# Binding a basic, partly aromatic surface on a PadR regulator

A surface that mixes arginines and lysines with exposed aromatic and aliphatic groups poses a double problem. A binder has to accommodate long, flexible, positively charged side chains while fitting closely against the nonpolar patches beside them. The target here, a bacterial transcription regulator PadR N-terminal domain-containing protein, spreads such a surface across helices, strands and loops.

Target sequence: MNDEHSLFCNTKQHKMDQFMEVCLLLLLHEETGHGYGLIEQLSYFGFSQEQLNVSTLYRTLRKMEKNGLVVSVWEEGGQGPKKRVYNITGSGKMELNHWIQILKVRKTRIDKVIERYEDSSLASRKEVRL

The starting design is a 76-residue minibinder that meets the target mainly through its β-strands.

Starting sequence: MKKIFLFIIVYKKDIYEEEVEVDIDADVFEVAEKVLSKFFPKLSKEEIKELVKKATIDEGEDNEVYLVVNADGVEQ

A model of the two together, with the target as the first chain:
Amino acid sequence: MNDEHSLFCNTKQHKMDQFMEVCLLLLLHEETGHGYGLIEQLSYFGFSQEQLNVSTLYRTLRKMEKNGLVVSVWEEGGQGPKKRVYNITGSGKMELNHWIQILKVRKTRIDKVIERYEDSSLASRKEVRL
Amino acid sequence: MKKIFLFIIVYKKDIYEEEVEVDIDADVFEVAEKVLSKFFPKLSKEEIKELVKKATIDEGEDNEVYLVVNADGVEQ
């Protein structure tokens, strides 16, 4: 039975897809973005080389555009293939702000777990240090 | 009955795109050869076909077909 392992992997991939969208919204909120530059900047957030591929990036951006979070325009001039430039929308900015609030709550909860563990360790060490 | 072919060309650490809308079940490889021939006019037919042969093809939603061509090694 491989279903339990598949469910774990699927859940993990879903969370990474959401995180990539948040990161893209943040990057596009800061400035207008183009595909290759976005890939480079995504590495800051800890995505692996396998997660940072052109197909995944463009599928994510197209999904975000279909959902109204970003819009794209073609770069002016040229014949044949051209660069596409993405911009965040008003709805995209609202979604980004919503996600930032969620991330703040998650960070606080994580910090509480870590702080409680470290306070227990410090309490065990008080007899030595003081 | 429309299809949208999304050609994504990775070239010199940059990305170039072209969308082609067709009404019938067009051969994506034939269209890709025409797109790449416009972008790389100095390449031979065999070199163009080799780029298309190595391309990654993904079917998206809503009759979209993604074709990613890695052309980083091409001289022009």

Every structure and every binding outcome described here is a computational prediction, and none has been measured. Each variant is made from the incumbent, the best design up to that point, and judged against it. Substitutions are always in the binder.

## The charged contacts of the sheet

Relative to the starting design, Glu19 to Ala with Glu64 to Arg makes the predicted interaction with the target far weaker. Binder Glu19 forms salt bridges with target Arg62 and Arg84, and binder Glu64 with target Arg62 and Lys66. The variant cannot be placed reliably on the target, so its contacts are unknown. Removing one negative charge and reversing another beside this basic cluster is a plausible cause, though the blame cannot be divided between them.

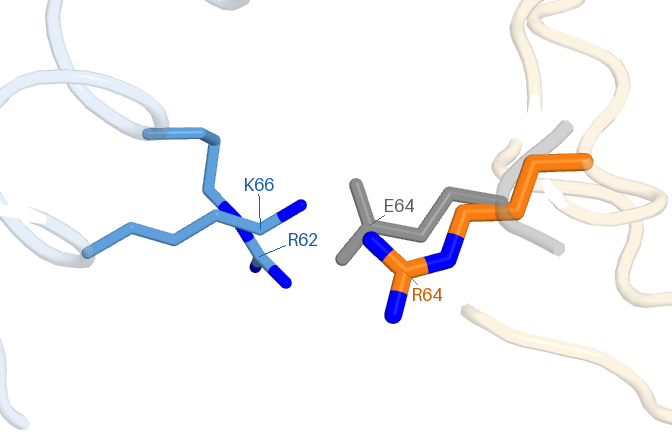
Glu64 to Arg is shown near target Arg62 and Lys66, with the old side chain in gray, the new one in orange and target residues in blue. Dashes in these pictures mark polar contacts in a single prediction; the text goes by what most predictions agree on, which may be fewer bonds.

The variant combining Asp14 to Trp and Glu17 to Tyr is predicted to perform far worse than the incumbent. Binder Asp14 hydrogen-bonds to target His34 and pairs with target Lys83. Binder Glu17 lies against the target's Tyr58 and Trp74, hydrogen-bonds to that tyrosine, forms a salt bridge with target Arg84 and bonds backbone to backbone with target Lys82. With both acids replaced by bulky aromatics, no dependable binding arrangement emerges. Lost charge pairing, crowding or both could be responsible.

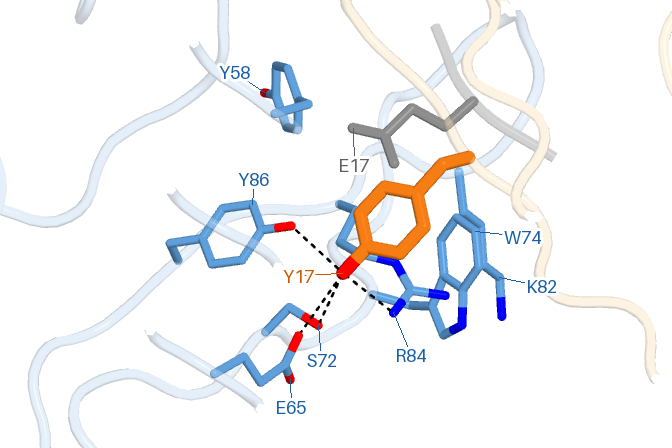
Glu17 to Tyr is shown among target residues including Tyr58, Trp74, Lys82 and Arg84.

Tyr66 to Asp seems to hurt predicted binding severely. The ring of binder Tyr66 rests against target Arg62, and without it the model finds no trustworthy placement for the binder. An acid might look like a natural partner for arginine, but a short aspartate probably cannot replace the broad surface that a ring offers.

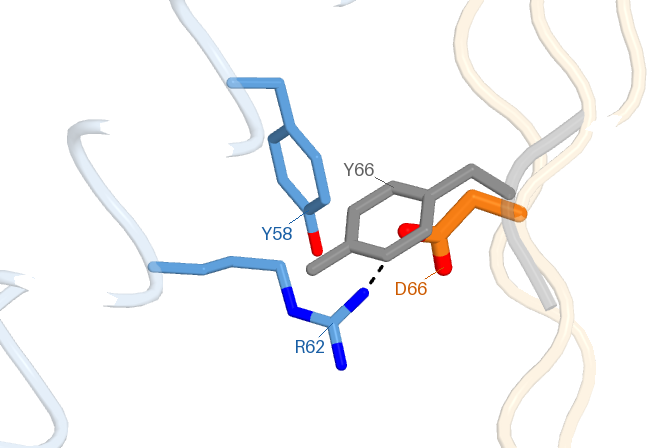
Tyr66 to Asp is shown with target Tyr58 and Arg62.

## The helical face and its rim

Ile8 to Tyr gives what is expected to be a far better binder, and this variant becomes the incumbent. Binder Tyr8 touches target Val54 and Tyr58, as the isoleucine does, so the ring may simply fill that space more fully. Elsewhere, binder Tyr66 gains a hydrogen bond to target Arg62, while binder Glu17 loses its hydrogen bond to target Tyr58 and binder Asp58 its salt bridge with target Arg59. Those lost polar contacts appear to be expendable here.

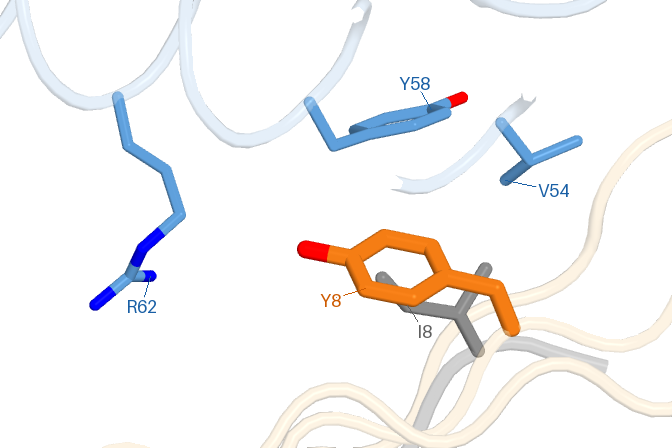
Ile8 to Tyr is shown with target Val54, Tyr58 and Arg62.

In the Glu19 to Tyr variant, the binder's modelled hold on the target is weaker. The incumbent's salt bridge from Glu19 to target Arg84 gives way to a hydrogen bond and side-chain contact with the same arginine, and binder Val35 loses touch with target Pro81. A neutral ring seems an inadequate replacement for charge at this position, and Glu19 stays.

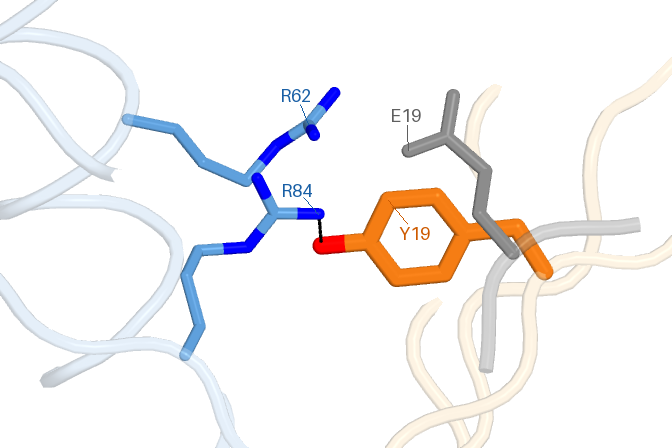
Glu19 to Tyr is shown with target Arg62 and Arg84.

With Lys13 to Arg and Val68 to Leu, the design is predicted to rank far below the incumbent. Binder Arg13 keeps the lysine's contact with target Tyr36 and adds a salt bridge to target Glu40. Binder Val68 touches target Val54 and Ser55, whereas Leu68 retains only Val54, and the hydrogen bond from binder Tyr66 to target Arg62 disappears. The added salt bridge does not rescue the pair, and this variant alone cannot show which substitution is costly.

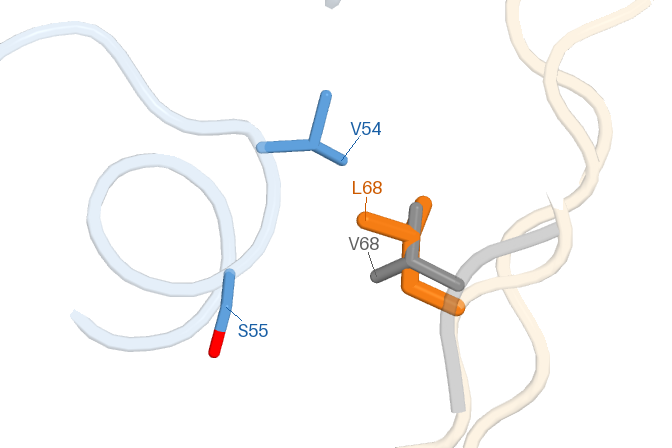
Val68 to Leu is shown with target Val54 and Ser55.

On its own, Val68 to Met makes the computed interaction far weaker than the incumbent's. Like leucine, methionine keeps contact with target Val54 and loses target Ser55, although binder Asp58 regains its salt bridge with target Arg59. Both results suggest that compact, β-branched valine, which also favors strand structure, fits here better than a longer side chain.

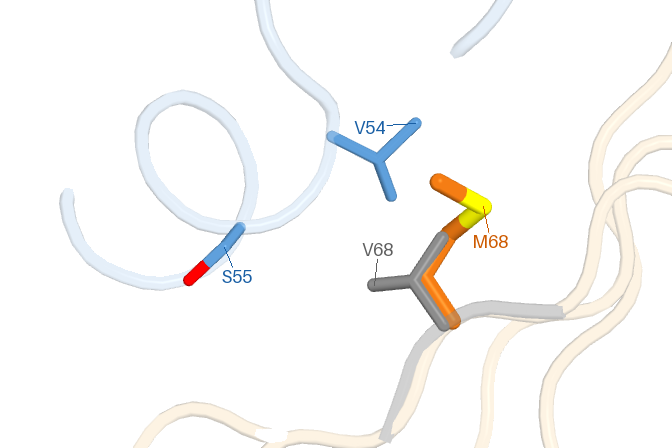
Val68 to Met is shown with target Val54 and Ser55.

## The target's loops and neighboring helices

Against the target, the Phe39 to Leu variant is predicted to perform worse than the incumbent. Either side chain reaches from the binder's helix to target Pro81, but the surroundings rearrange. Binder Tyr11 and Phe40 come into contact with that proline, and binder Glu17 gains a hydrogen bond to target Tyr86. Meanwhile binder Ile9, Lys13 and Glu18 lose target Pro81, Tyr36 and Gly80, respectively. Aromatic rings stack well on proline, and phenylalanine may seat this loop better than leucine can.

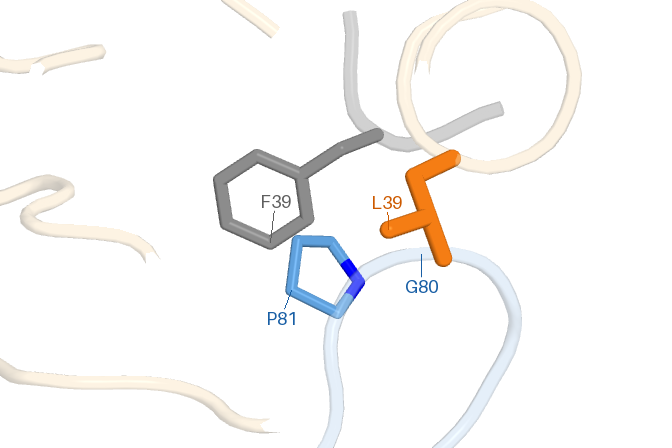
Phe39 to Leu is shown with target Gly80 and Pro81.

Ile15 to Trp together with Asp58 to Ser appears to do great harm to predicted binding. Binder Ile15 nestles among target Gly35, Tyr36, Val54 and Tyr58, and tryptophan there reaches target Ile39 but gives up Tyr58. At binder position 58, a hydrogen bond to target Ser55 is exchanged for one to target Arg59. The indole may be too large for its niche, but the loss of the acid could also contribute.

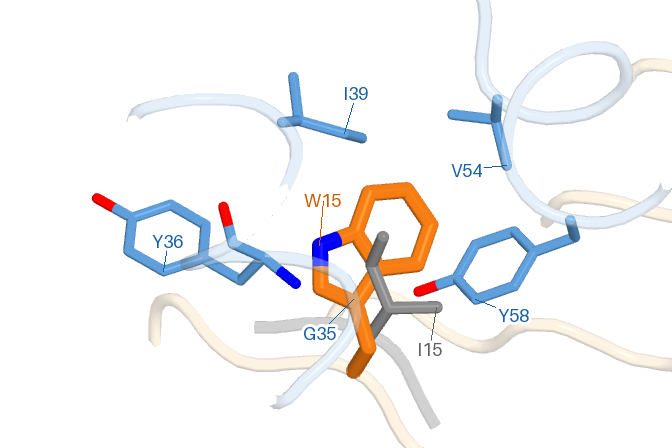
Ile15 to Trp is shown with target Gly35, Tyr36, Ile39, Val54 and Tyr58.

Tyr66 to Arg is expected to give a far poorer binder than the incumbent. In the incumbent, Tyr66 lies across target Ser55, Arg59 and Arg62 and hydrogen-bonds to the last. Binder Arg66 hydrogen-bonds to target Ser55, but leaves target Arg62 and brings its positive charge against target Arg59. Binder Asp58 gains a salt bridge with that arginine, and binder Val35 loses target Pro81. Repulsion may add to the penalty, but since aspartate also fares badly here, the missing ring is the likelier common cause.

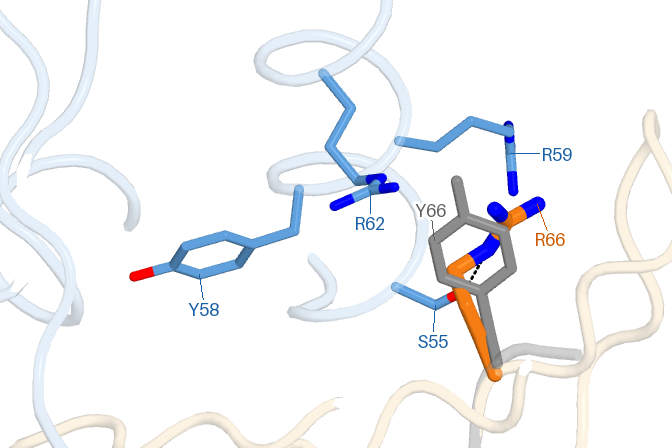
Tyr66 to Arg is shown with target Ser55, Tyr58, Arg59 and Arg62.

In the variant carrying Ile15 to Asp and Glu17 to Gln, the binder's predicted grip is far weaker. Binder Asp15 hydrogen-bonds to target Tyr58 and the backbone of target Tyr36, but loses target Val54. Binder Gln17 keeps the backbone bond to target Lys82, yet loses both the salt bridge with target Arg84 and contact with target Tyr58. Binder Tyr8, Tyr16 and Glu18 also part from target Val54, Lys82 and Gly80, respectively. The new hydrogen bonds probably cannot repay the combined cost of putting a charge in a nonpolar niche and removing one beside an arginine.

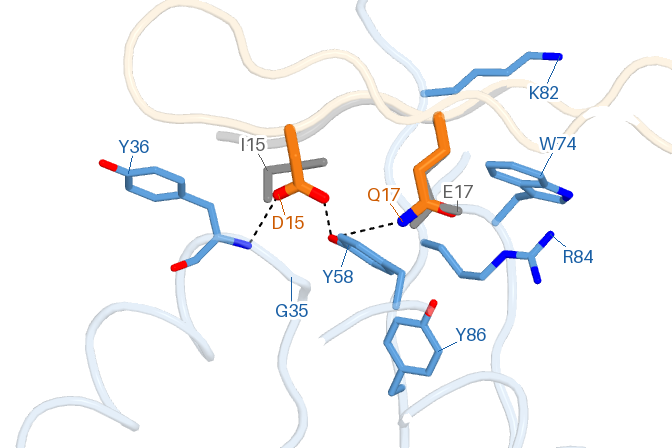
Ile15 to Asp and Glu17 to Gln are shown among target residues including Tyr36, Tyr58, Trp74, Lys82 and Arg84.

With Lys13 to Phe and Phe39 to Trp, the binder ranks far below the incumbent in the predictions. Binder Phe13 still touches target Tyr36, and binder Trp39 still touches target Pro81. However, binder Ile9 loses that proline, and binder Glu18 loses both it and target Gly80. Leucine at position 39 brings similar losses, which hints at a size-sensitive fit, although the effect of Phe13 cannot be separated out.

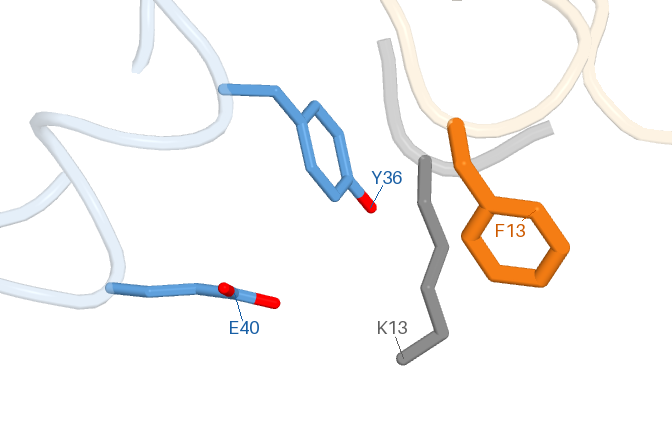
Lys13 to Phe is shown with target Tyr36 and Glu40.

## The binder's second strand and the interface margins

Relative to the incumbent, Asp14 to Glu with Glu59 to Leu makes the predicted interaction stronger, and both substitutions are carried forward alongside Tyr8. Binder Glu14 keeps the salt bridge with target Lys83 and makes a hydrogen bond to target His34 that the preceding incumbent lacks. Binder position 59 only grazes target Arg59, whether it holds glutamate or leucine. Target Tyr58 gains contact with binder Tyr66 and loses it with binder Glu17. The longer reach of Glu14 is a possible explanation, but neither substitution is tested alone.

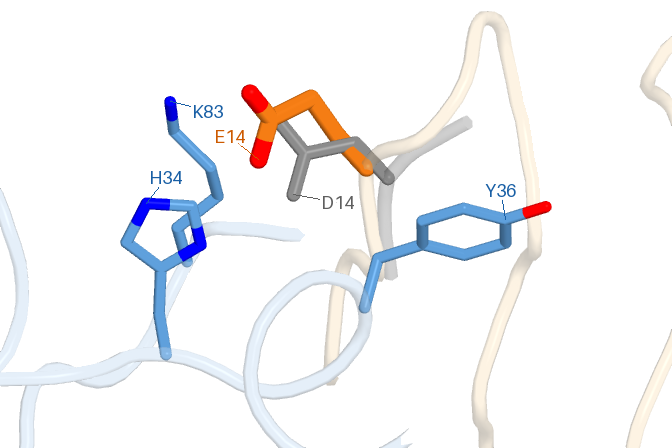
Asp14 to Glu is shown with target His34, Tyr36 and Lys83.

The Ile15 to Tyr variant is computed to perform far worse than the new incumbent. Tyrosine keeps target Gly35, Tyr36, Val54 and Tyr58 and adds target Ile39, while binder Glu17 regains contact with target Tyr58. These contacts do not explain the drop. Taken with the tryptophan and aspartate variants, the result suggests that the niche prefers a moderately sized aliphatic side chain.

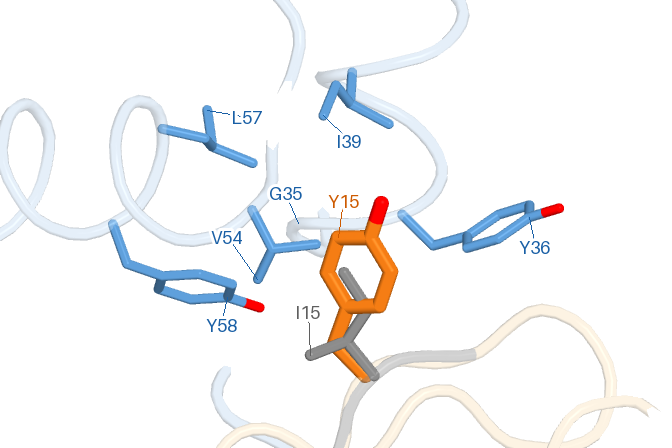
Ile15 to Tyr is shown with target Gly35, Tyr36, Ile39, Val54, Leu57 and Tyr58.

Glu64 to Asn seems to hurt modelled binding. Binder Glu64 forms a salt bridge with target Arg62, which the shorter, neutral asparagine scarcely reaches, and binder Tyr66 loses contact with target Tyr58. This single substitution supports the inference from the earlier charge reversal that position 64 benefits from an acid.

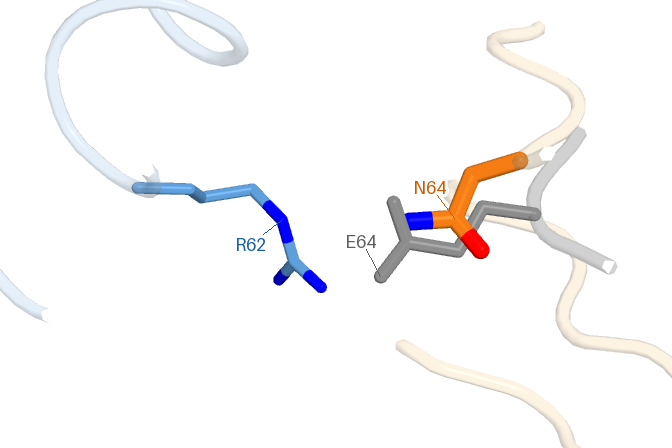
Glu64 to Asn is shown with target Arg62.

Val20 to Lys is predicted to give a better binder than the incumbent, and it is kept. Neither side chain makes lasting contact with the target. Salt bridges appear from binder Glu19 to target Arg84 and from binder Asp62 to target Lys66, while binder Glu18 loses target Pro81 and binder Tyr66 loses target Tyr58. The benefit is presumably indirect, perhaps a small shift in the strand that positions the neighboring Glu19.

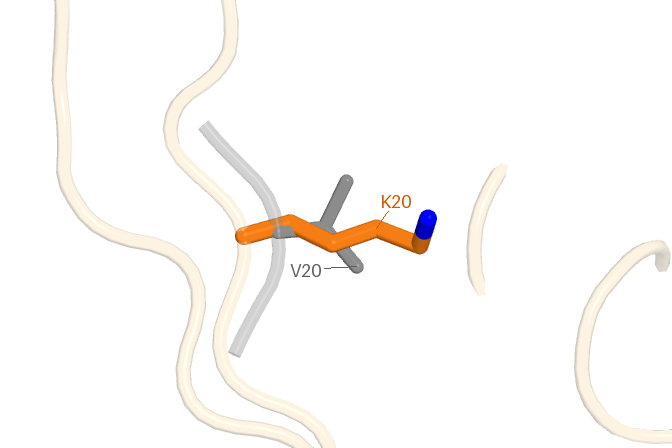
Val20 to Lys is shown, with no target residue near enough to be drawn.

## The interface as a whole

The best design overall carries Ile8 to Tyr, Asp14 to Glu, Val20 to Lys and Glu59 to Leu. It is predicted to bind far better than the starting design, and its interface is modelled with confidence.

Final sequence: MKKIFLFYIVYKKEIYEEEKEVDIDADVFEVAEKVLSKFFPKLSKEEIKELVKKATIDLGEDNEVYLVVNADGVEQ

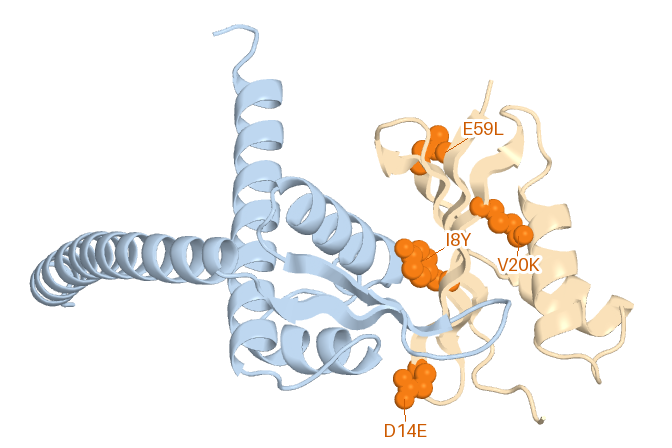
The final complex is shown with the target in pale blue, the binder in pale orange and the side chains that differ from the start as orange spheres.

The predictions favor a closely fitted center over target Val54 and Tyr58. Tyrosine at binder position 8 gives the largest gain, while positions 15 and 68 do best with β-branched isoleucine and valine. Binder Tyr66 is favored against target Arg59 and Arg62, and binder Phe39 against target Pro81.

Around that center, the predictions favor acids facing the target's basic side chains: binder Glu14 at target Lys83, binder Glu17 and Glu19 at target Arg84, and binder Glu19 and Glu64 at target Arg62. Binder Asp62 and Glu64 also pair with target Lys66, and the backbone of binder Glu17 bonds to that of target Lys82. The case for charge is cleanest at positions 19 and 64, where single substitutions isolate it.

The changes to avoid in the binder, by the same predictions, are large rings or an acid at position 15, longer side chains at 68, a charged residue in place of Tyr66, leucine at 39 and neutral replacements for the salt-bridging acids. An added hydrogen bond or salt bridge is no assurance of better predicted binding, particularly when the central fit changes with it.